Researcher: How does a nanobody grip a surface that combines exposed aromatic rings, which favor burial, with glutamates, which need water or polar partners? The target is a Paraburkholderia protein containing a DNA-directed RNA polymerase subunit alpha C-terminal domain.

Target sequence: MNGRVVEFERLESLGLPLRVENCLRSDGLWFIYELCERTEAELRTLRGMGDTSIRSIREALARRGLSLAQ

Starting nanobody: QVQLQESGGGLVQAGGSLRLSCAASGHTLSIYITGWFRQAPGKEREFVGAINLETGRASYADSVKDRFTISRDNAKNTVYLEMNNLKPEDTAVYYCAAQSKRPRRGRRSGSRWYWGQGTQVTVSS

In silico complex, binder last:
């Protein structure tokens, strides 16, 4: 049904922990599709973006049938 | 390479209307999306709405849905935000922002946002 990123769907609709959401927003991300363009390696360069945060991101994306870039 | 200039802000009574304009110049053919964002004192910047310049499809934050309308005039490289039934909580600096289709050169890939300087909208009760 919504197997692909909906245009303009906002990052906050993923229900991420506030700390993780704020980290992504501070890196200039506003929409889910922007997050899907990032690799795990790129995200890990952000302050505070470790194993727990990455897991929460992957889980949230997976609930929508989405993933980070390779 | 893209410059954005907002205009049309000001003081308006609650229940009133205002139209903001966002004129783009420079490398405007690369712009894919133009959006409106706002920031009230002491709050984080929030999404208001955006429009896909190729299709004309727009999306809005729930708080402004049915009161705000985004439209475009591609020939003038201008995007508009029509705000109706304004409320005191709509008071903020409004920014237009444009996103290029092309990924940024360098180590960061993905979308790039170009931001205007902002225009103040104040809604008095």
């Amino acid at each position: 049904m919504n197997g692909r990123v909906v245009e303009f769907e906002r990052l906050e609709s993923l229900g991420l922990p506030l700390r993780v959401e704020n980290c992504l927003r501070s890196d200039g991300l506003w929409f889910i599709y922007e997050l899907c363009e990032r690799t795990e390696a790129e995200l890990r360069t952000l302050r505070g973006m470790g194993d727990t945060s990455i897991r929460s991101i992957r889980e949230a994306l997976a609930r929508r049938g989405l993933s980070l870039a390779q | 390479q893209v410059q954005l200039q907002e205009s049309g802000g000001g003081l308006v009574q609650a229940g009133g209307s205002l139209r903001l304009s966002c004129a783009a110049s420079g490398h405007t053919l690369s712009i894919y999306i133009t959006g409106w964002f706002r920031q009230a004192p002491g709050k984080e910047r929030e999404f208001v709405g955006a429009i896909n310049l190729e299709t004309g499809r727009a999306s809005y934050a729930d708080s402004v849905k049915d009161r705000f309308t985004i439209s475009r005039d591609n020939a003038k490289n201008t995007v508009y935000l029509e705000m109706n039934n304004l409320k005191p909580e709509d008071t903020a600096v409004y920014y237009c922002a444009a996103q290029s289709k092309r990924p940024r050169r360098g180590r960061r890939s993905g979308s790039r946002w170009y931001w205007g300087q902002g225009t103040q909208v104040t809604v008095s009760s």

Modeller: The structures and binding outcomes here are all computational estimates, and none has been measured. Numbering runs sequentially along each chain, without an antibody scheme.

In the starting model, the binder's I33, A50, N52 and S59 surround target F8, with N52 also hydrogen-bonding to target E7. Framework residues and CDR3 W113 cover target W30 and F31. Binder Q99 hydrogen-bonds to target Y33 and E34, and W113 to E34. This is our template, which a mutant replaces only by ranking better.

Researcher: What happens with Y to Q at position 32, R to H at 57 and R to Y at 107?

Modeller: The mutant ranks about the same, so the template stays. CDR1 position 32 has no stable contact either way, and CDR2 position 57 still grazes target E7 and F8. CDR3 position 107 loses a faint contact with target E42. These side chains seem peripheral here.

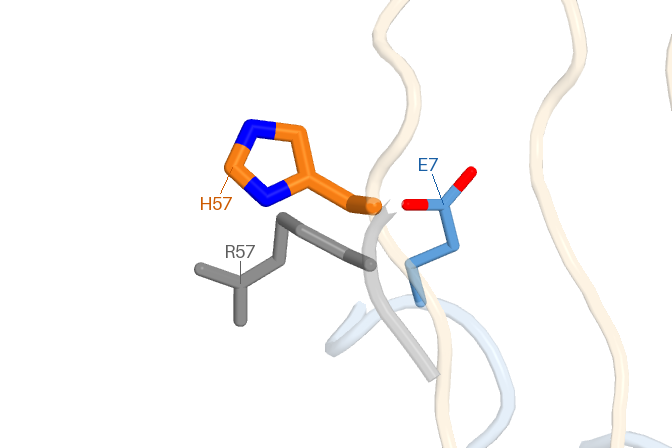
R to H at position 57 near target E7, with the old side chain gray, the new one orange and target residues blue. Each close-up shows one of several predicted models, with close polar atoms joined by dashes; the text counts only contacts that most of the models share.

Researcher: And I to W at position 51 with W to F at 113?

Modeller: That underperforms in silico, and no reliable pose emerges. CDR2 I51 only brushes target F8, whereas W113 covers target W30 and F31 and hydrogen-bonds to E34. Phenylalanine lacks the indole NH for that bond, a plausible cost, though the bulk at 51 could also be responsible.

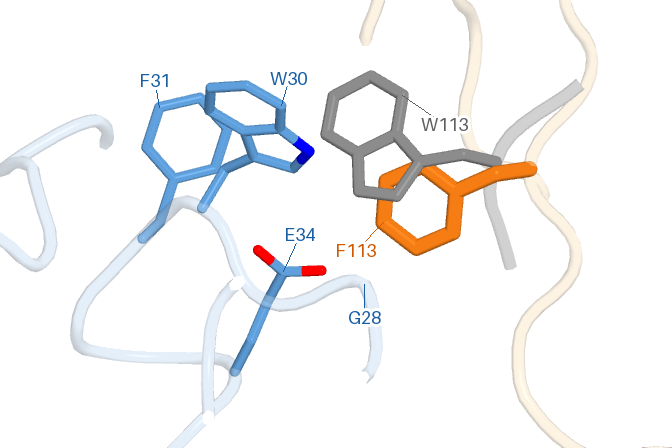
W to F at position 113, overlaid on the template pose, with target G28, W30, F31 and E34.

Researcher: What about R to K at position 57 and G to R at 110?

Modeller: Predicted binding is essentially unchanged. K57 skims target E7 and F8 as arginine does. In CDR3, R110 rests against target R38, where glycine has no lasting contact, but binder W115 loses target W30. The gain and loss may cancel, and the template stands.

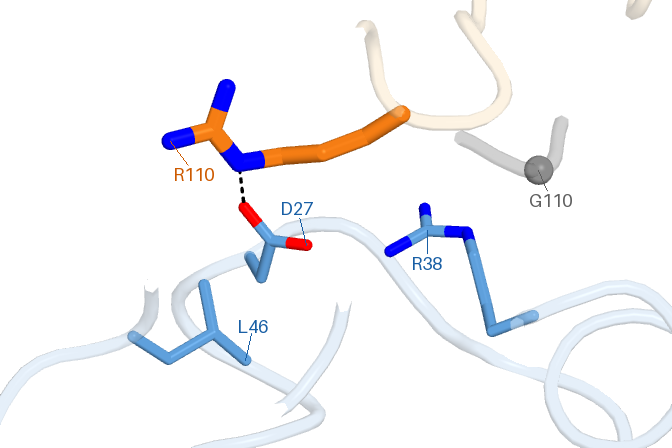
G to R at position 110, with the template overlaid on the new pose, near target D27, R38 and L46.

Researcher: Suppose we take R to M at position 57, S to M at 59 and Q to G at 99.

Modeller: The combination is computed to be unfavorable, with no dependable placement. Glycine removes the CDR3 amide that bonds to target Y33 and E34, while methionine may crowd target F8 where the small S59 fits. Their effects cannot be separated.

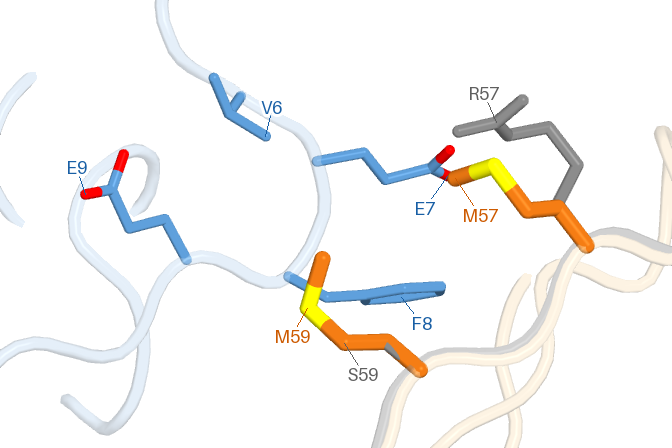
R to M at position 57 and S to M at 59, overlaid on the template pose, with target V6, E7, F8 and E9.

Researcher: How about Y to L at position 32 and S to G at 109?

Modeller: It is computed to be neutral and is not kept. Position 32 still has no persistent partner, and CDR3 position 109 stays at the fringe of target E37, R38 and E42. The serine hydroxyl appears dispensable.

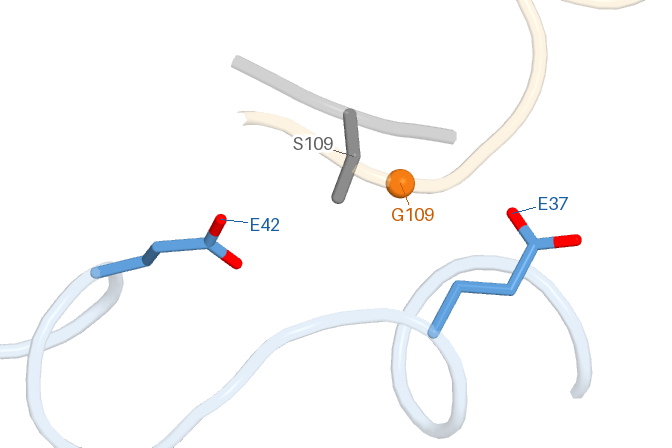
S to G at position 109 near target E37 and E42.

Researcher: What of I to L at position 51 and S to T at 59?

Modeller: This mutant ranks worse, and its pose is uncertain. Both substitutions are conservative, but both alter branching near target F8, which S59 lies against and I51 just reaches. That pocket may be sensitive to shape.

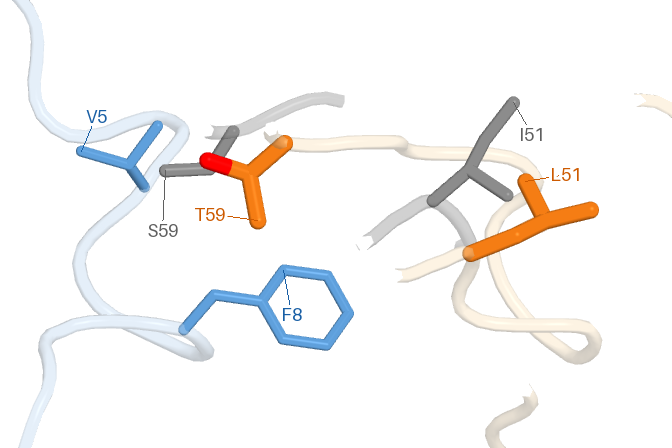
S to T at position 59 and I to L at 51, with target V5 and F8.

Researcher: And A to T at position 58 with G to I at 110?

Modeller: The pair is predicted to bind more tightly and becomes the template. CDR2 T58 now brushes target F8, and I110 the target's E37, R38 and E42, where neither old residue has a stable contact. Elsewhere, binder F47 gains target W30, and binder R108 forms a salt bridge with target E42. Replacing flexible glycine might steady CDR3, although arginine there brings no net gain and T58 may contribute.

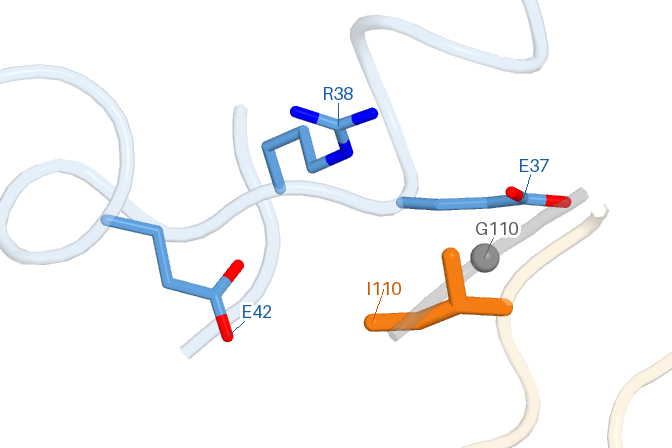
G to I at position 110 with target E37, R38 and E42.

Researcher: What about I to V at position 51, S to P at 59 and Q to K at 99?

Modeller: It ranks far worse, with no trustworthy pose. Lysine might seem suited to target E34, but cannot both donate and accept hydrogen bonds as Q99 can beside target Y33 and E34. Proline could also distort the strand next to target F8, and valine shortens a neighboring side chain. Any could contribute.

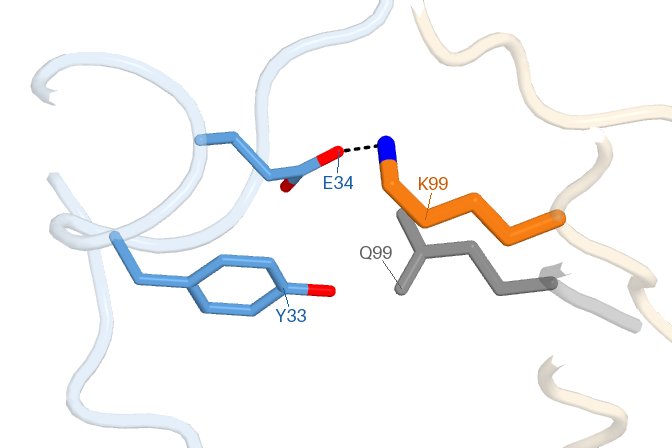
Q to K at position 99 with target Y33 and E34.

Researcher: How do R to H at position 108 and S to K at 111 fare?

Modeller: They are predicted to bind more weakly. In CDR3, the shorter, mostly neutral H108 gives up the salt bridge to target E42. K111 gains one with target E37, but loses the hydrogen bonds S111 makes there, including a backbone bond. The new charge pair apparently fails to compensate.

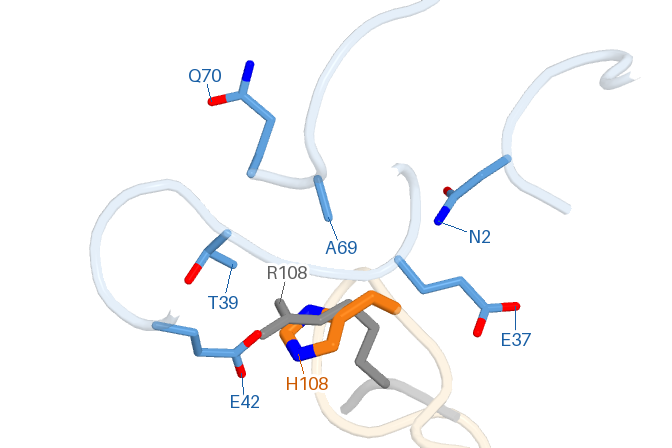
R to H at position 108 with target N2, E37, T39, E42, A69 and Q70.

Researcher: And T to Q at position 58 with I to G at 110?

Modeller: This is computed to be unfavorable. Q58 still grazes target F8, but G110 loses touch with target E37, R38 and E42. The pose shifts, and binder R108 loses its salt bridge. That fits isoleucine supporting the loop, though position 58 again changes alongside it.

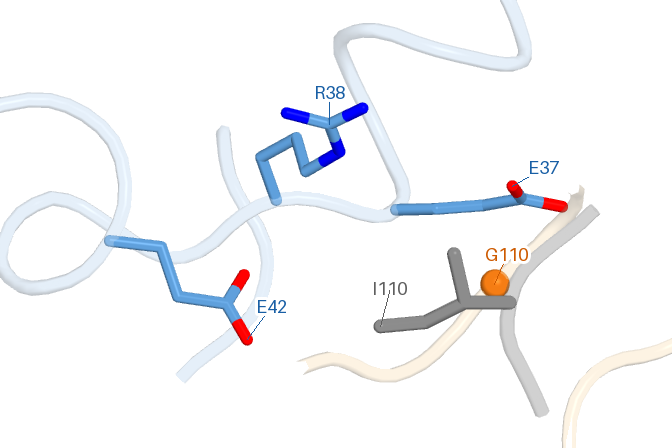
I to G at position 110 with target E37, R38 and E42.

Researcher: What happens with I to L at position 33 and S to V at 100?

Modeller: The mutant outperforms in silico and is our new template. In CDR1, I33 contacts target F8 and Y33, while L33 contacts F8 and F31. Binder R108 also gains target T39. Leucine may fit the aromatic patch better, though CDR3 V100, without stable target contact like the serine it replaces, could help indirectly.

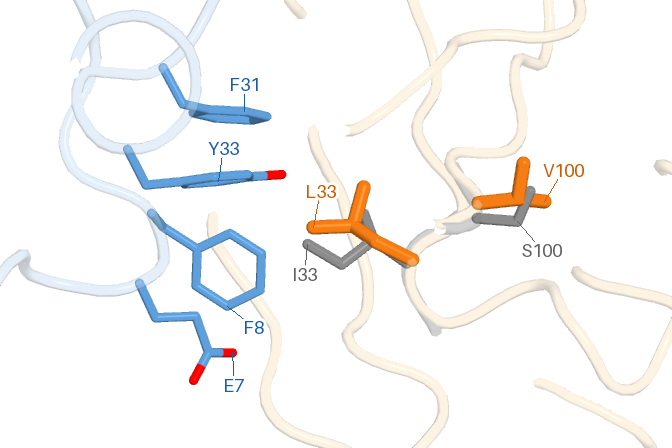
I to L at position 33 and S to V at 100, with target E7, F8, F31 and Y33.

Researcher: Consider T to I at position 58, S to D at 109 and S to L at 111.

Modeller: That is predicted to bind much more weakly. I58 remains marginal at target F8. D109 loses a light contact with target E37, perhaps through repulsion. L111 lies against target Y33 and E37 but forfeits serine's hydrogen bonds, and binder R108 leaves target T39. Nonpolar contact seems a poor exchange beside a carboxylate.

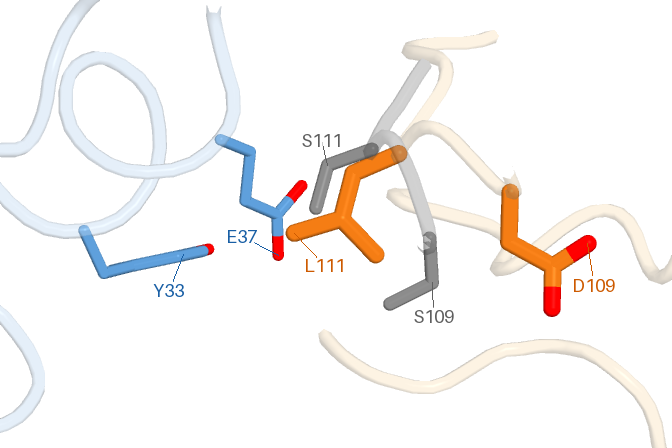
S to L at position 111 and S to D at 109, with target Y33 and E37.

Researcher: What about Y to F at position 32 and T to P at 58?

Modeller: It ranks worse. F32 makes fuller contact with target Y33 than tyrosine does, and P58 still skims target F8, so the contacts do not explain the decline. Proline may strain the CDR2 backbone.

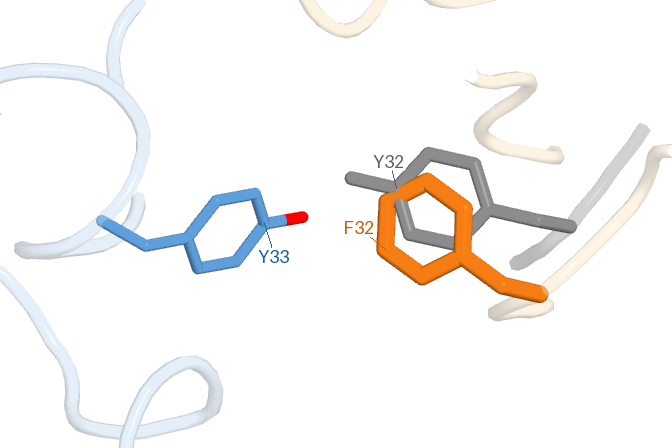
Y to F at position 32 beside target Y33.

Researcher: And A to L at position 50 with I to H at 51?

Modeller: The mutant underperforms badly in silico and has no well-defined pose. CDR2 A50 sits directly against target F8, so leucine may fill space the ring needs. Histidine also puts a polar ring in place of the adjacent hydrophobic side chain.

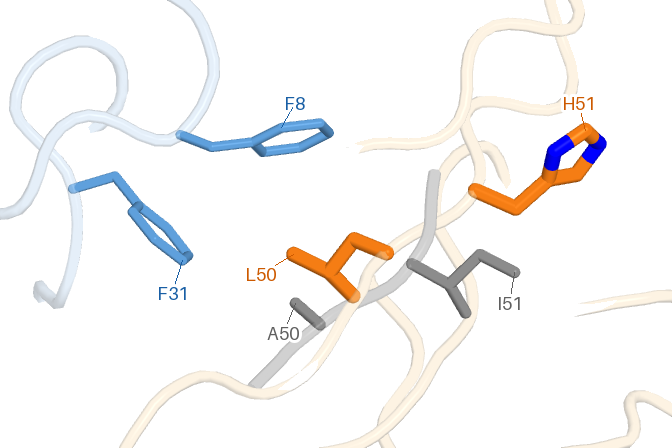
A to L at position 50 and I to H at 51, with target F8 and F31.

Researcher: How about Q to N at position 99, R to V at 102 and G to D at 106?

Modeller: These are computed to be favorable, and the template takes all three. The shorter N99 keeps the hydrogen bonds to target Y33 and E34, while CDR3 positions 102 and 106 have no stable target contact before or after. Binder Y32 gains target E7, L33 gains target Y33, and R104 forms a salt bridge with target E42. Binder N52 loses nonpolar contact with E7, and R108 with T39. The loops may be resettling, but no substitution can take sole credit.

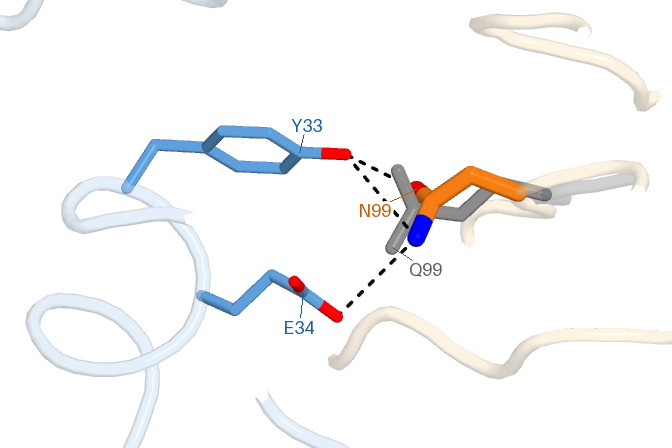
Q to N at position 99 with target Y33 and E34.

Researcher: What of L to F at position 33 and R to Y at 57?

Modeller: Binding is predicted to be far weaker. In this template R57 forms a salt bridge with target E7, which tyrosine exchanges for uncharged contact with E7 and F8. F33 gains target E7 but loses F31, and binder Y32 loses target E7 and Y33. Position 57 tolerates change in the starting design, but its charge may matter now, and phenylalanine may be too bulky at 33.

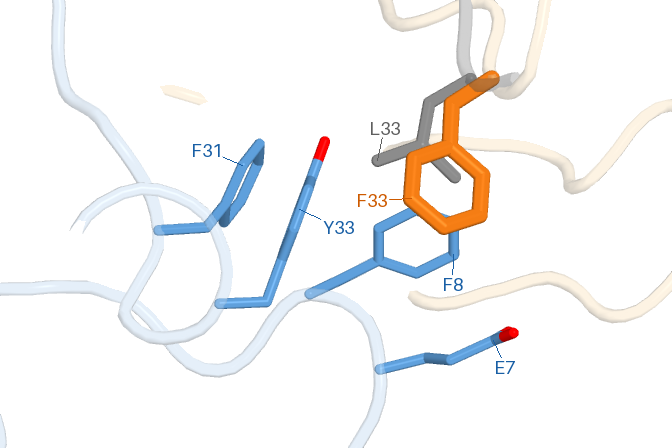
L to F at position 33 with target E7, F8, F31 and Y33.

Researcher: And R to P at position 105 with S to T at 111?

Modeller: That ranks worse. CDR3 position 105 has no stable contact either way. T111 keeps the hydrogen bonds to target E37 and trades contact with E34 for Y33. However, binder K101 loses its salt bridge to E37, and R108 loses both its bond to the E37 backbone and its bridge to E42. Proline or the added methyl may reshape the loop.

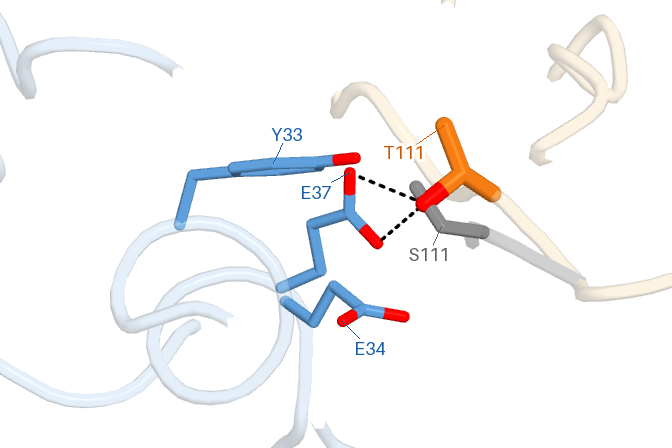
S to T at position 111 with target Y33, E34 and E37.

Researcher: Which design is best overall?

Modeller: The template carrying L33, T58, N99, V100, V102, D106 and I110. It ranks far better than the start, with moderate confidence in its predicted interface.

Final sequence: QVQLQESGGGLVQAGGSLRLSCAASGHTLSIYLTGWFRQAPGKEREFVGAINLETGRTSYADSVKDRFTISRDNAKNTVYLEMNNLKPEDTAVYYCAANVKVPRRDRRSISRWYWGQGTQVTVSS

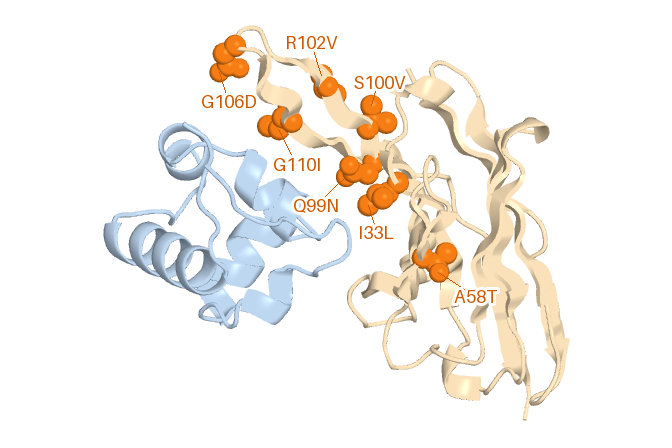
The final complex, with the target pale blue, the binder pale orange and side chains that differ from the start as orange spheres.

Researcher: So what does this target want from a binder?

Modeller: The predictions favor hydrophobic cover for its aromatic rings and well-placed polar partners for its glutamates. Around target F8, they favor leucine at binder position 33 and the small A50 and S59, with I51 retained. Binder F37, R45, F47, W113 and W115 cover target W30, and W113 also hydrogen-bonds to E34.

An amide at binder position 99 suits target Y33 and E34, serine at 111 suits target E37, and isoleucine at 110 rests against target R38. Binder Y32 contacts target E7 and Y33, and N52 bonds to E7. Positive side chains complete the interface: R57 with target E7, K101 with E37, and R104 and R108 with E42.

The predictions discourage crowding F8, introducing proline into these loops, and trading hydrogen bonds or salt bridges for nonpolar contact. Because every mutant combines substitutions, each preference at a single position remains an inference.